The target is a protein from Planctomycetota annotated as containing an archaeal-type TRASH transcription regulator C-terminal domain, and the sequence used here may be just one domain of it. The site combines a helical stretch bearing basic side chains with loops that offer methionines, a cysteine and a glutamate.

Target sequence: MPPQAVAQQQTMTHQPAVASSGGVINHKLCPVMGEPLGSMGDPVPVTVGGETLFVCCRGCVKKVKADPAKYFAIARNE

Starting binder, a 122-residue nanobody (VHH): QVQLQESGGGLVQAGGSLRLSCAAAGRTDDTVAMGWFRQAPGKEREFVGTMNLDSGGTYYADSVKGRFIISRDNAKNTVYLQMNSLKPEDTAVYYCAAGEHYRPKEEYYDYWGQGTQVTVSS

A model of the two together, with the target as the first chain:
Amino acid sequence: MPPQAVAQQQTMTHQPAVASSGGVINHKLCPVMGEPLGSMGDPVPVTVGGETLFVCCRGCVKKVKADPAKYFAIARNE
Amino acid sequence: QVQLQESGGGLVQAGGSLRLSCAAAGRTDDTVAMGWFRQAPGKEREFVGTMNLDSGGTYYADSVKGRFIISRDNAKNTVYLQMNSLKPEDTAVYYCAAGEHYRPKEEYYDYWGQGTQVTVSS
């Protein structure tokens, strides 16, 4: 089936406060490489199922898209 | 498959300048970074600098920052290393490398040139 855009990702994760609105995860490390975002240039956004995380470069985009559940969990639990 | 060929190495006096070239051929659509590493005799190979081929951004080791400049010629698929204010400790074999990740560690680079010698005399 084609991927679904706008799944309502209203999540009751372990975030300490009301997170930023809809879909953009607030995290400081590239979930693929574990390196600080922005340390070597502008981070690259990756959107899957209406959620967005950031990675350090295009090479990491492919990894996130191959296993989104893994990397979105890493980004959320930072 | 990516093939890399370095050129431009040689002997230069301290304080001088030299420009290295790295021509890339083959299938480069997955290449995100092209960079430079160097290895002096009896030392581990070390990172020099790298370019993000998507953005044109560059990143350098502290030991060369301000003296070395990476640039490219998009028409030729070629990356350059302009080395200024050369010091004897810059003497090494310089390797061009290409990879899918824009990082300052050699394990992220899958394709390597054969190296070109740079010798800086005092």

Numbering is sequential along each chain and follows no antibody scheme. All structures and binding outcomes here are computed predictions, not measurements.

In the starting model, the binder's CDR1 lies against target Cys57, Arg58 and Lys62. CDR2 reaches target Arg58 and Met40, while CDR3 covers target Met33, Glu35, Met40 and Gly59. Each mutant is made from the running best, initially the starting design, and compared with it.

## Mutant 1: D54Q

Checked in silico, D54Q looks like a downgrade. Binder Asp54, in CDR2, rests against target Arg58 and forms a salt bridge with it. Glutamine is longer and neutral, and the mutant has no reliable placement on the target. Losing the charge pair is a plausible cause, though the extra length may matter too. Asp54 stays.

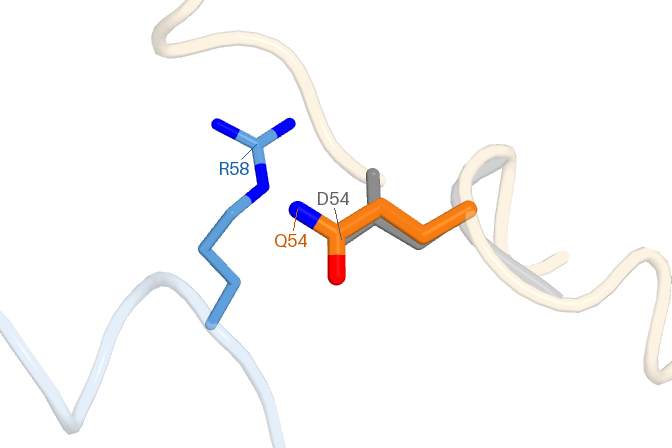
D54Q beside target Arg58, overlaid on the earlier design's pose, with the old side chain in gray, the new one in orange and the target in blue. The close-ups each come from a single predicted structure, whose polar contacts are dashed; the discussion ignores those that don't recur across predictions.

## Mutant 2: K105R

The binder is modified through K105R, and its predicted affinity holds steady. Binder Lys105, in CDR3, only grazes target Glu35. Arginine preserves the positive charge, which may be why little changes, but the mutant's pose is too uncertain to show what it touches. The substitution is not carried forward.

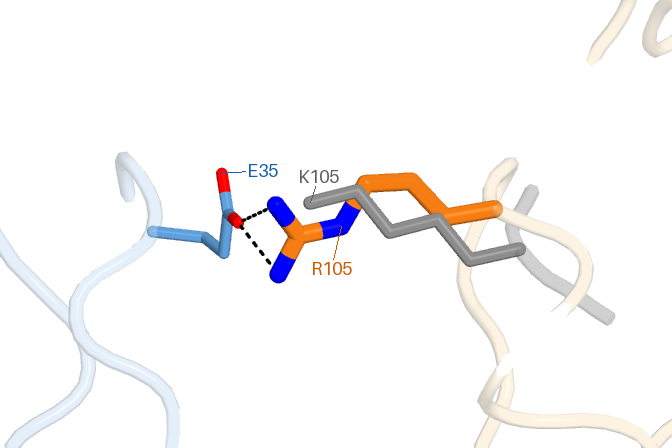
K105R in the binder, near target Glu35.

## Mutant 3: Y102M/R103K

After Y102M/R103K, the binder is predicted to hold the target more loosely than the running best does. In CDR3, Tyr102 lies against target Met40 and Arg103 against target Glu35. Methionine gives up the aromatic ring and hydroxyl, while lysine keeps the charge on a smaller group. With no dependable pose, neither substitution can be singled out, and both are dropped.

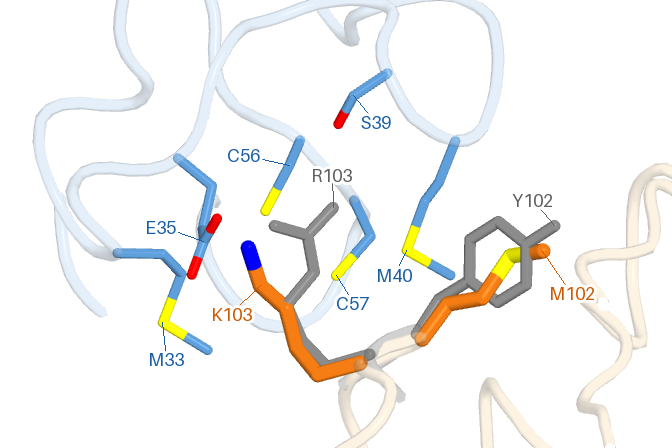
Y102M/R103K overlaid on the earlier design's pose, with target residues including Met33, Glu35 and Met40.

## Mutant 4: V32H

It would seem that V32H leaves computed affinity lower. Binder Val32, in CDR1, nestles against target Cys57 and Arg58. Histidine is larger and more polar, so it may fit poorly where a compact nonpolar group sits, although the mutant yields no trustworthy pose to confirm this. The valine stays.

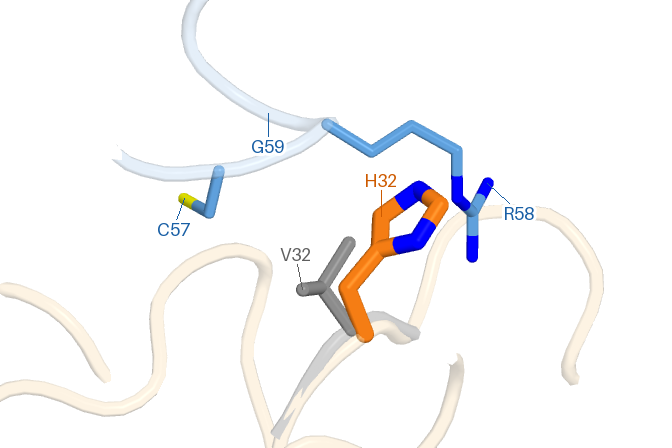
V32H overlaid on the earlier design's pose, beside target Cys57, Arg58 and Gly59.

## Mutant 5: T50L/R103Y

Per the model, T50L/R103Y probably lowers affinity. Binder Thr50, in CDR2, makes only glancing contact with target Met40, and binder Arg103 leans on target Glu35. The pair adds hydrophobic bulk and removes a positive charge, and the complex is no longer placed with confidence. Crowding near the target's loops is one possible reason, but the substitutions are not tested separately. Neither is kept.

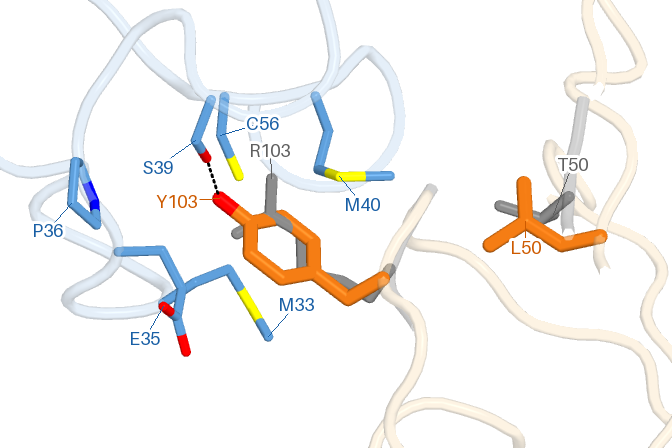
T50L/R103Y with target residues including Met33, Glu35 and Met40.

## Mutant 6: R103S

An in silico check of R103S points to an upgrade. Binder Arg103 lies against target Glu35, whereas Ser103 only brushes target Met33 and Met40. These contacts do not explain the gain. One inference is that a small side chain lets the rest of CDR3 settle more comfortably against the target. R103S is carried forward in the new running best.

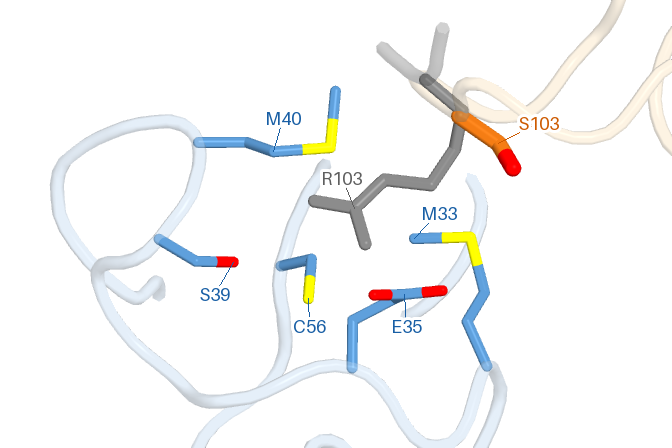
R103S with nearby target residues, including Met33, Glu35 and Met40.

## Mutant 7: D30T/Y108K

With the binder modified through D30T/Y108K, predicted affinity falls sharply. Asp30 in CDR1 forms a salt bridge with target Lys62, and Tyr108 in CDR3 covers target Met33. Threonine cannot supply that negative charge, and lysine replaces an aromatic face with a flexible, charged chain. No reliable pose emerges, and either loss could be responsible. Both substitutions are discarded.

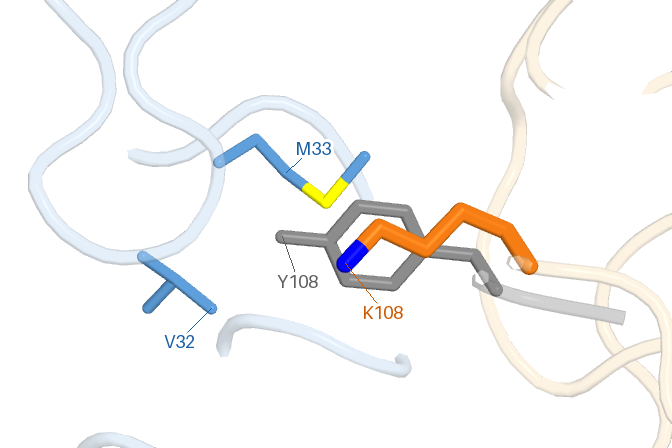
The Y108K substitution beside target Val32 and Met33.

## Mutant 8: V32T/S103V

After V32T/S103V, the modelled binder grips the target far more loosely than the running best does. Threonine resembles valine in shape but puts a hydroxyl where binder Val32 meets target Cys57 and Arg58. Valine adds branched bulk where binder Ser103 skims target Met33 and Met40. Either could be unfavorable, and the uncertain pose cannot separate them. Neither is kept.

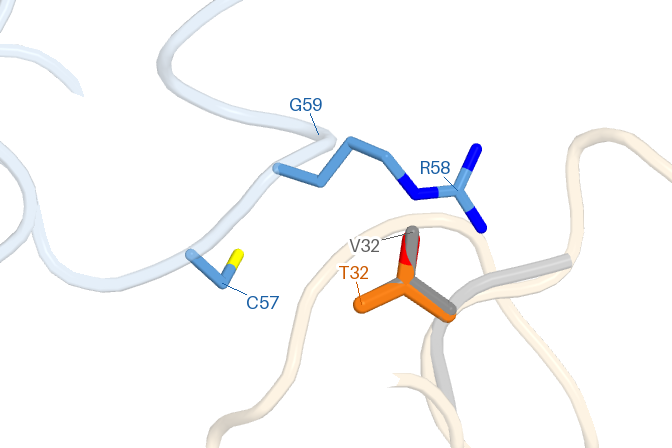
The V32T substitution beside target Cys57, Arg58 and Gly59.

## Mutant 9: D29E

D29E would seem to leave predicted affinity where it was. Binder Asp29, in CDR1, hydrogen-bonds to target Arg58 through its backbone, and Glu29 does the same. A main-chain contact plausibly tolerates a longer side chain of the same charge. Elsewhere, binder Tyr102 loses its hydrogen bond to the backbone of target Met40, without evident net cost. The running best retains Asp29.

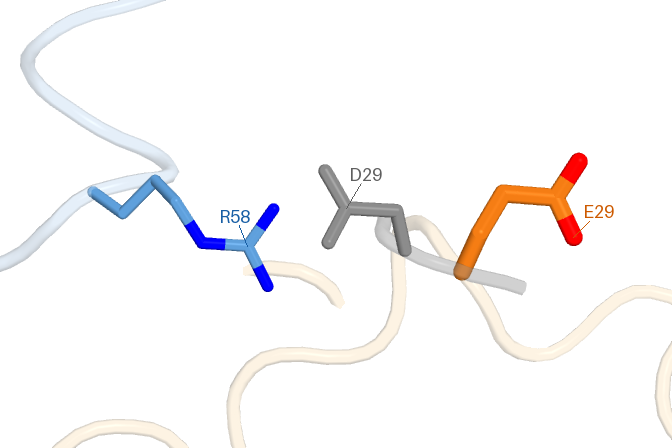
D29E in the binder, next to target Arg58.

## Mutant 10: T31W/S103L

According to the model, T31W/S103L probably weakens binding. In the running best, Thr31 of CDR1 lightly touches target Arg58, and binder Ser103 just reaches target Met33 and Met40. Both replacements are much larger and more hydrophobic, and the mutant cannot be placed reliably. The result fits a preference for a small residue at binder position 103, but the tryptophan may equally be responsible. Both are dropped.

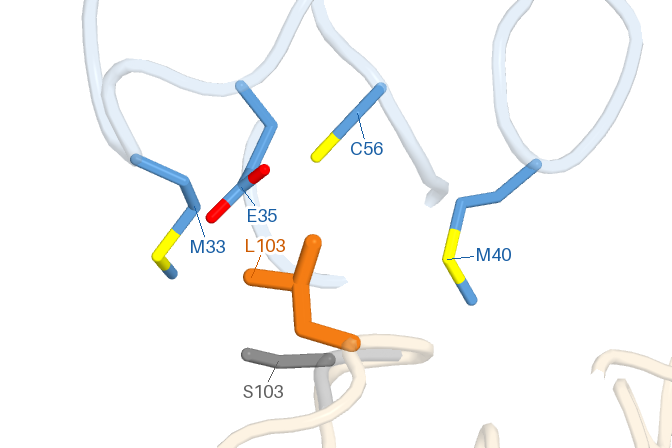
The S103L substitution with target Met33, Glu35, Met40 and Cys56.

## Mutant 11: Y102V

Checked in silico, Y102V looks like a step down. Binder Tyr102 sits against target Met40 and Cys57 and hydrogen-bonds to the Met40 backbone. Valine still touches both residues but loses the hydrogen bond. Binder Tyr59 gains contact with target Ser39 and hydrogen bonds to the backbone of target Met40 and Gly41, apparently without making up the difference. Since D29E loses the same Tyr102 bond at no evident cost, the missing ring may matter more. Tyr102 stays.

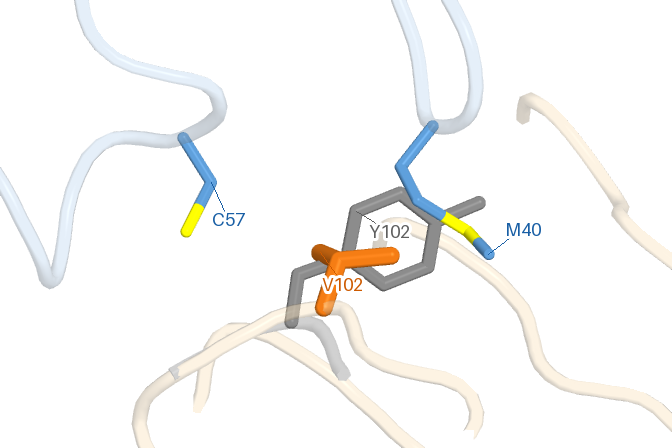
Y102V beside target Met40 and Cys57.

## Mutant 12: D54Y

The binder is altered through D54Y, and its computed affinity drops steeply. Tyrosine puts a bulky, neutral ring where binder Asp54 pairs with target Arg58, and no credible pose results. As with glutamine, the likely problem is losing a short acidic group that suits the arginine in both charge and reach. The substitution is rejected.

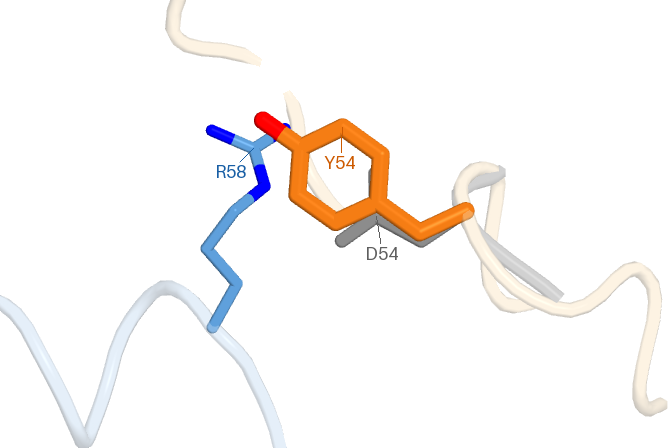
D54Y overlaid on the earlier design's pose, beside target Arg58.

## Mutant 13: P104H/K105R

After P104H/K105R, the binder is predicted to hold the target far more tightly than the running best does. Beforehand, Pro104 of CDR3 rests on target Met40, and binder Lys105, in this Ser103 background, forms a salt bridge with target Glu35. His104 trades the Met40 contact for a hydrogen bond to Glu35. Arg105 keeps the salt bridge and adds a hydrogen bond to the backbone of target Met33.

A richer polar network around the glutamate probably explains the gain. K105R alone makes little difference in the starting design, but that design has Arg103, so the credit here belongs to the pair. Both join R103S in the running best.

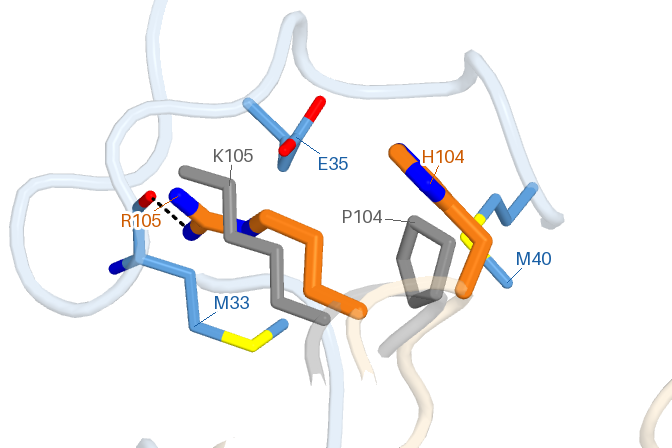
P104H/K105R with target Met33, Glu35 and Met40.

## Mutant 14: D54E

It would seem that D54E leaves predicted affinity much lower. Binder Glu54 still lies against target Arg58 and keeps the salt bridge. However, binder Asp29 and Thr31 lose their backbone hydrogen bonds to that arginine, and binder Val32 loses its packing against it. The extra methylene may shift Arg58 relative to CDR1, so conserving the charge is not enough. Asp54 stays.

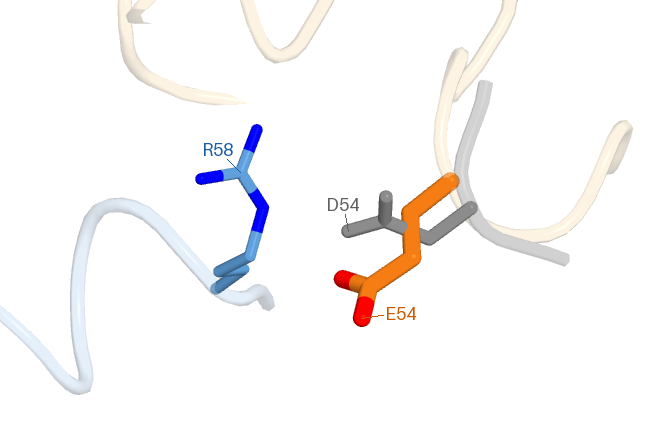
D54E in the binder, beside target Arg58.

## Mutant 15: R105Q/Y108R

Per the model, R105Q/Y108R probably lowers affinity a great deal. Binder Gln105 hydrogen-bonds to target Glu35 but lacks arginine's salt bridge and its bond to the target Met33 backbone. Binder Arg108 still lies on Met33, though with a charged group in place of an aromatic ring. Elsewhere, binder Ser103 gains packing against Met33, and binder Glu100 loses a salt bridge with target Lys62. The lost charge pairs and the lost ring could each contribute. Neither substitution is kept.

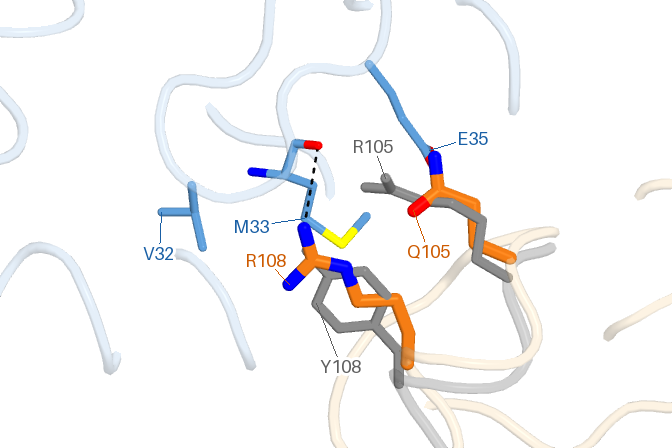
R105Q/Y108R with target Val32, Met33 and Glu35.

## Mutant 16: H101F

Tested in silico, H101F looks like an upgrade. Binder His101, in CDR3, sits among target Met33, Gly59, Cys60 and Lys63. Phenylalanine keeps these contacts and also reaches target Cys57. Its larger, nonpolar ring probably suits this sulfur-rich surface better than a polar imidazole does. The gain comes even though binder Glu100 loses its salt bridge with target Lys62. H101F enters the running best.

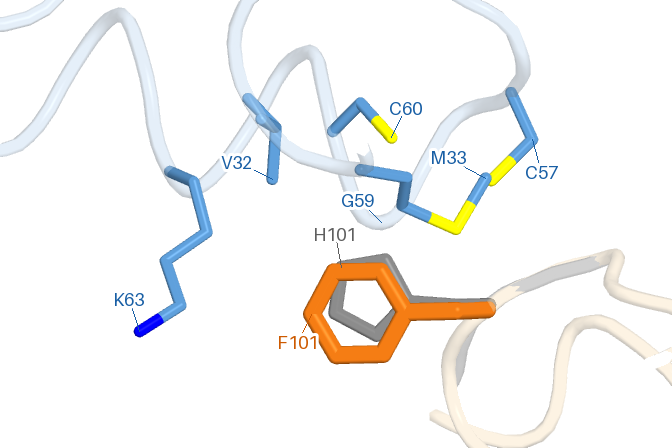
H101F among target Val32, Met33, Cys57, Gly59, Cys60 and Lys63.

## Mutant 17: F101L

When the binder is modified through F101L, its predicted affinity falls. Binder Leu101 still touches target Met33, Gly59, Cys60 and Lys63 but no longer reaches Cys57. Histidine also misses that cysteine, which suggests that the patch rewards the reach and flat face of a phenyl ring as well as its hydrophobicity. Phe101 stays.

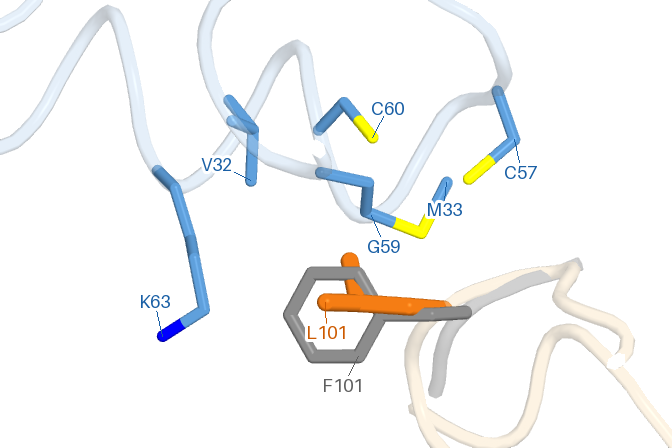
F101L among target Val32, Met33, Cys57, Gly59, Cys60 and Lys63.

## Mutant 18: Y59R

After Y59R, the binder is expected to hold the target much more loosely than the running best does. Tyr59 in CDR2 lies against target Met40, and so does Arg59, so the contacts alone do not explain the drop. Methionine generally pairs well with aromatic rings, and a charged group may be costly to desolvate beside it. Tyr59 stays.

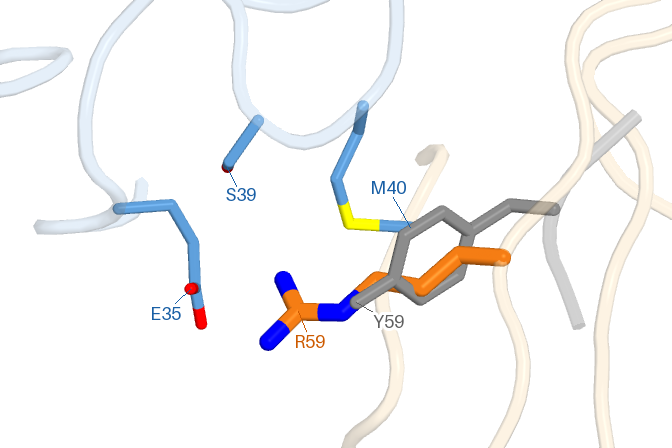
Y59R with target Glu35, Ser39 and Met40.

## Mutant 19: D54E

D54E, now in the Phe101 background, would seem to leave computed affinity far lower. Like aspartate, binder Glu54 rests against target Arg58 and forms the salt bridge. This time no CDR1 contacts are seen to break, so that disruption cannot be the whole explanation for glutamate's penalty. A less favorable geometry for the longer side chain would fit both results. The substitution is dropped.

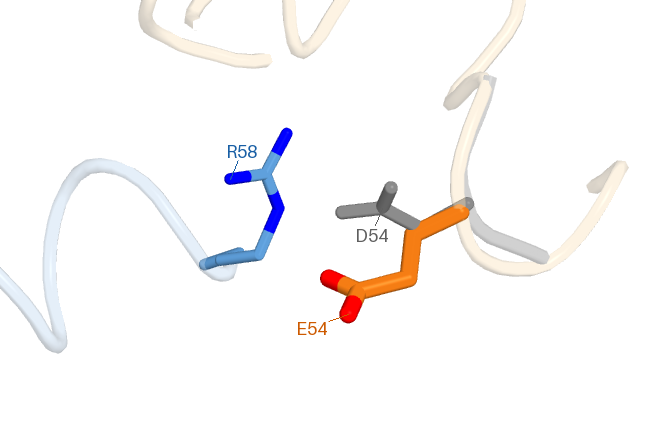
D54E in the binder, with target Arg58.

## The overall best design

The best design is mutant 16, which carries H101F/R103S/P104H/K105R, all in CDR3. It is predicted to bind far better than the starting design, and its interface is modelled with confidence.

Final sequence: QVQLQESGGGLVQAGGSLRLSCAAAGRTDDTVAMGWFRQAPGKEREFVGTMNLDSGGTYYADSVKGRFIISRDNAKNTVYLQMNSLKPEDTAVYYCAAGEFYSHREEYYDYWGQGTQVTVSS

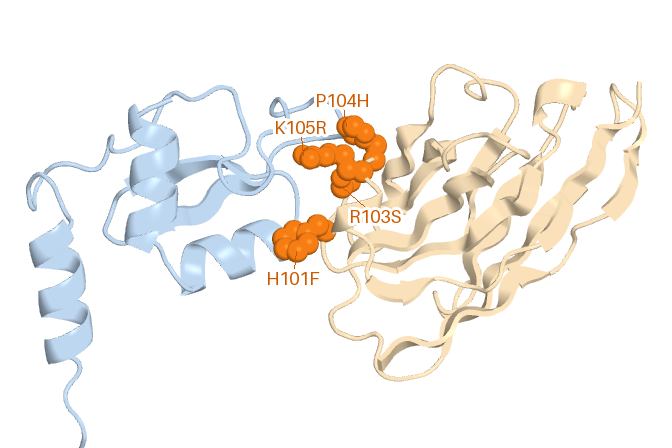
The whole final complex, with the target in pale blue, the binder in pale orange and the side chains that differ from the start as orange spheres.

## What this target wants

At the target's basic helix, the predictions favor acidic partners. Binder position 54 prefers aspartate against target Arg58 over glutamine, tyrosine and even glutamate. The same arginine meets the backbone of binder Asp29 and Thr31 and the compact side chain of binder Val32. Binder Asp30 pairs with target Lys62, although its contribution is never isolated.

Over the target's methionines and cysteines, the predictions favor aromatic rings: binder Phe101 on the patch around Met33, Cys57 and Cys60, and binder Tyr59 and Tyr102 on Met40. Binder Tyr108 on target Met33 fits this pattern, though it is only changed alongside other residues. Around target Glu35, they favor hydrogen-bond donors and positive charge, supplied together by binder His104 and Arg105, with a small serine at position 103.

The changes to avoid in the binder, on these predictions, are lengthening or neutralizing Asp54, putting a larger polar residue at position 32, and exchanging the interface's aromatic rings for aliphatic or charged side chains. Bulk at position 103 is probably best avoided too.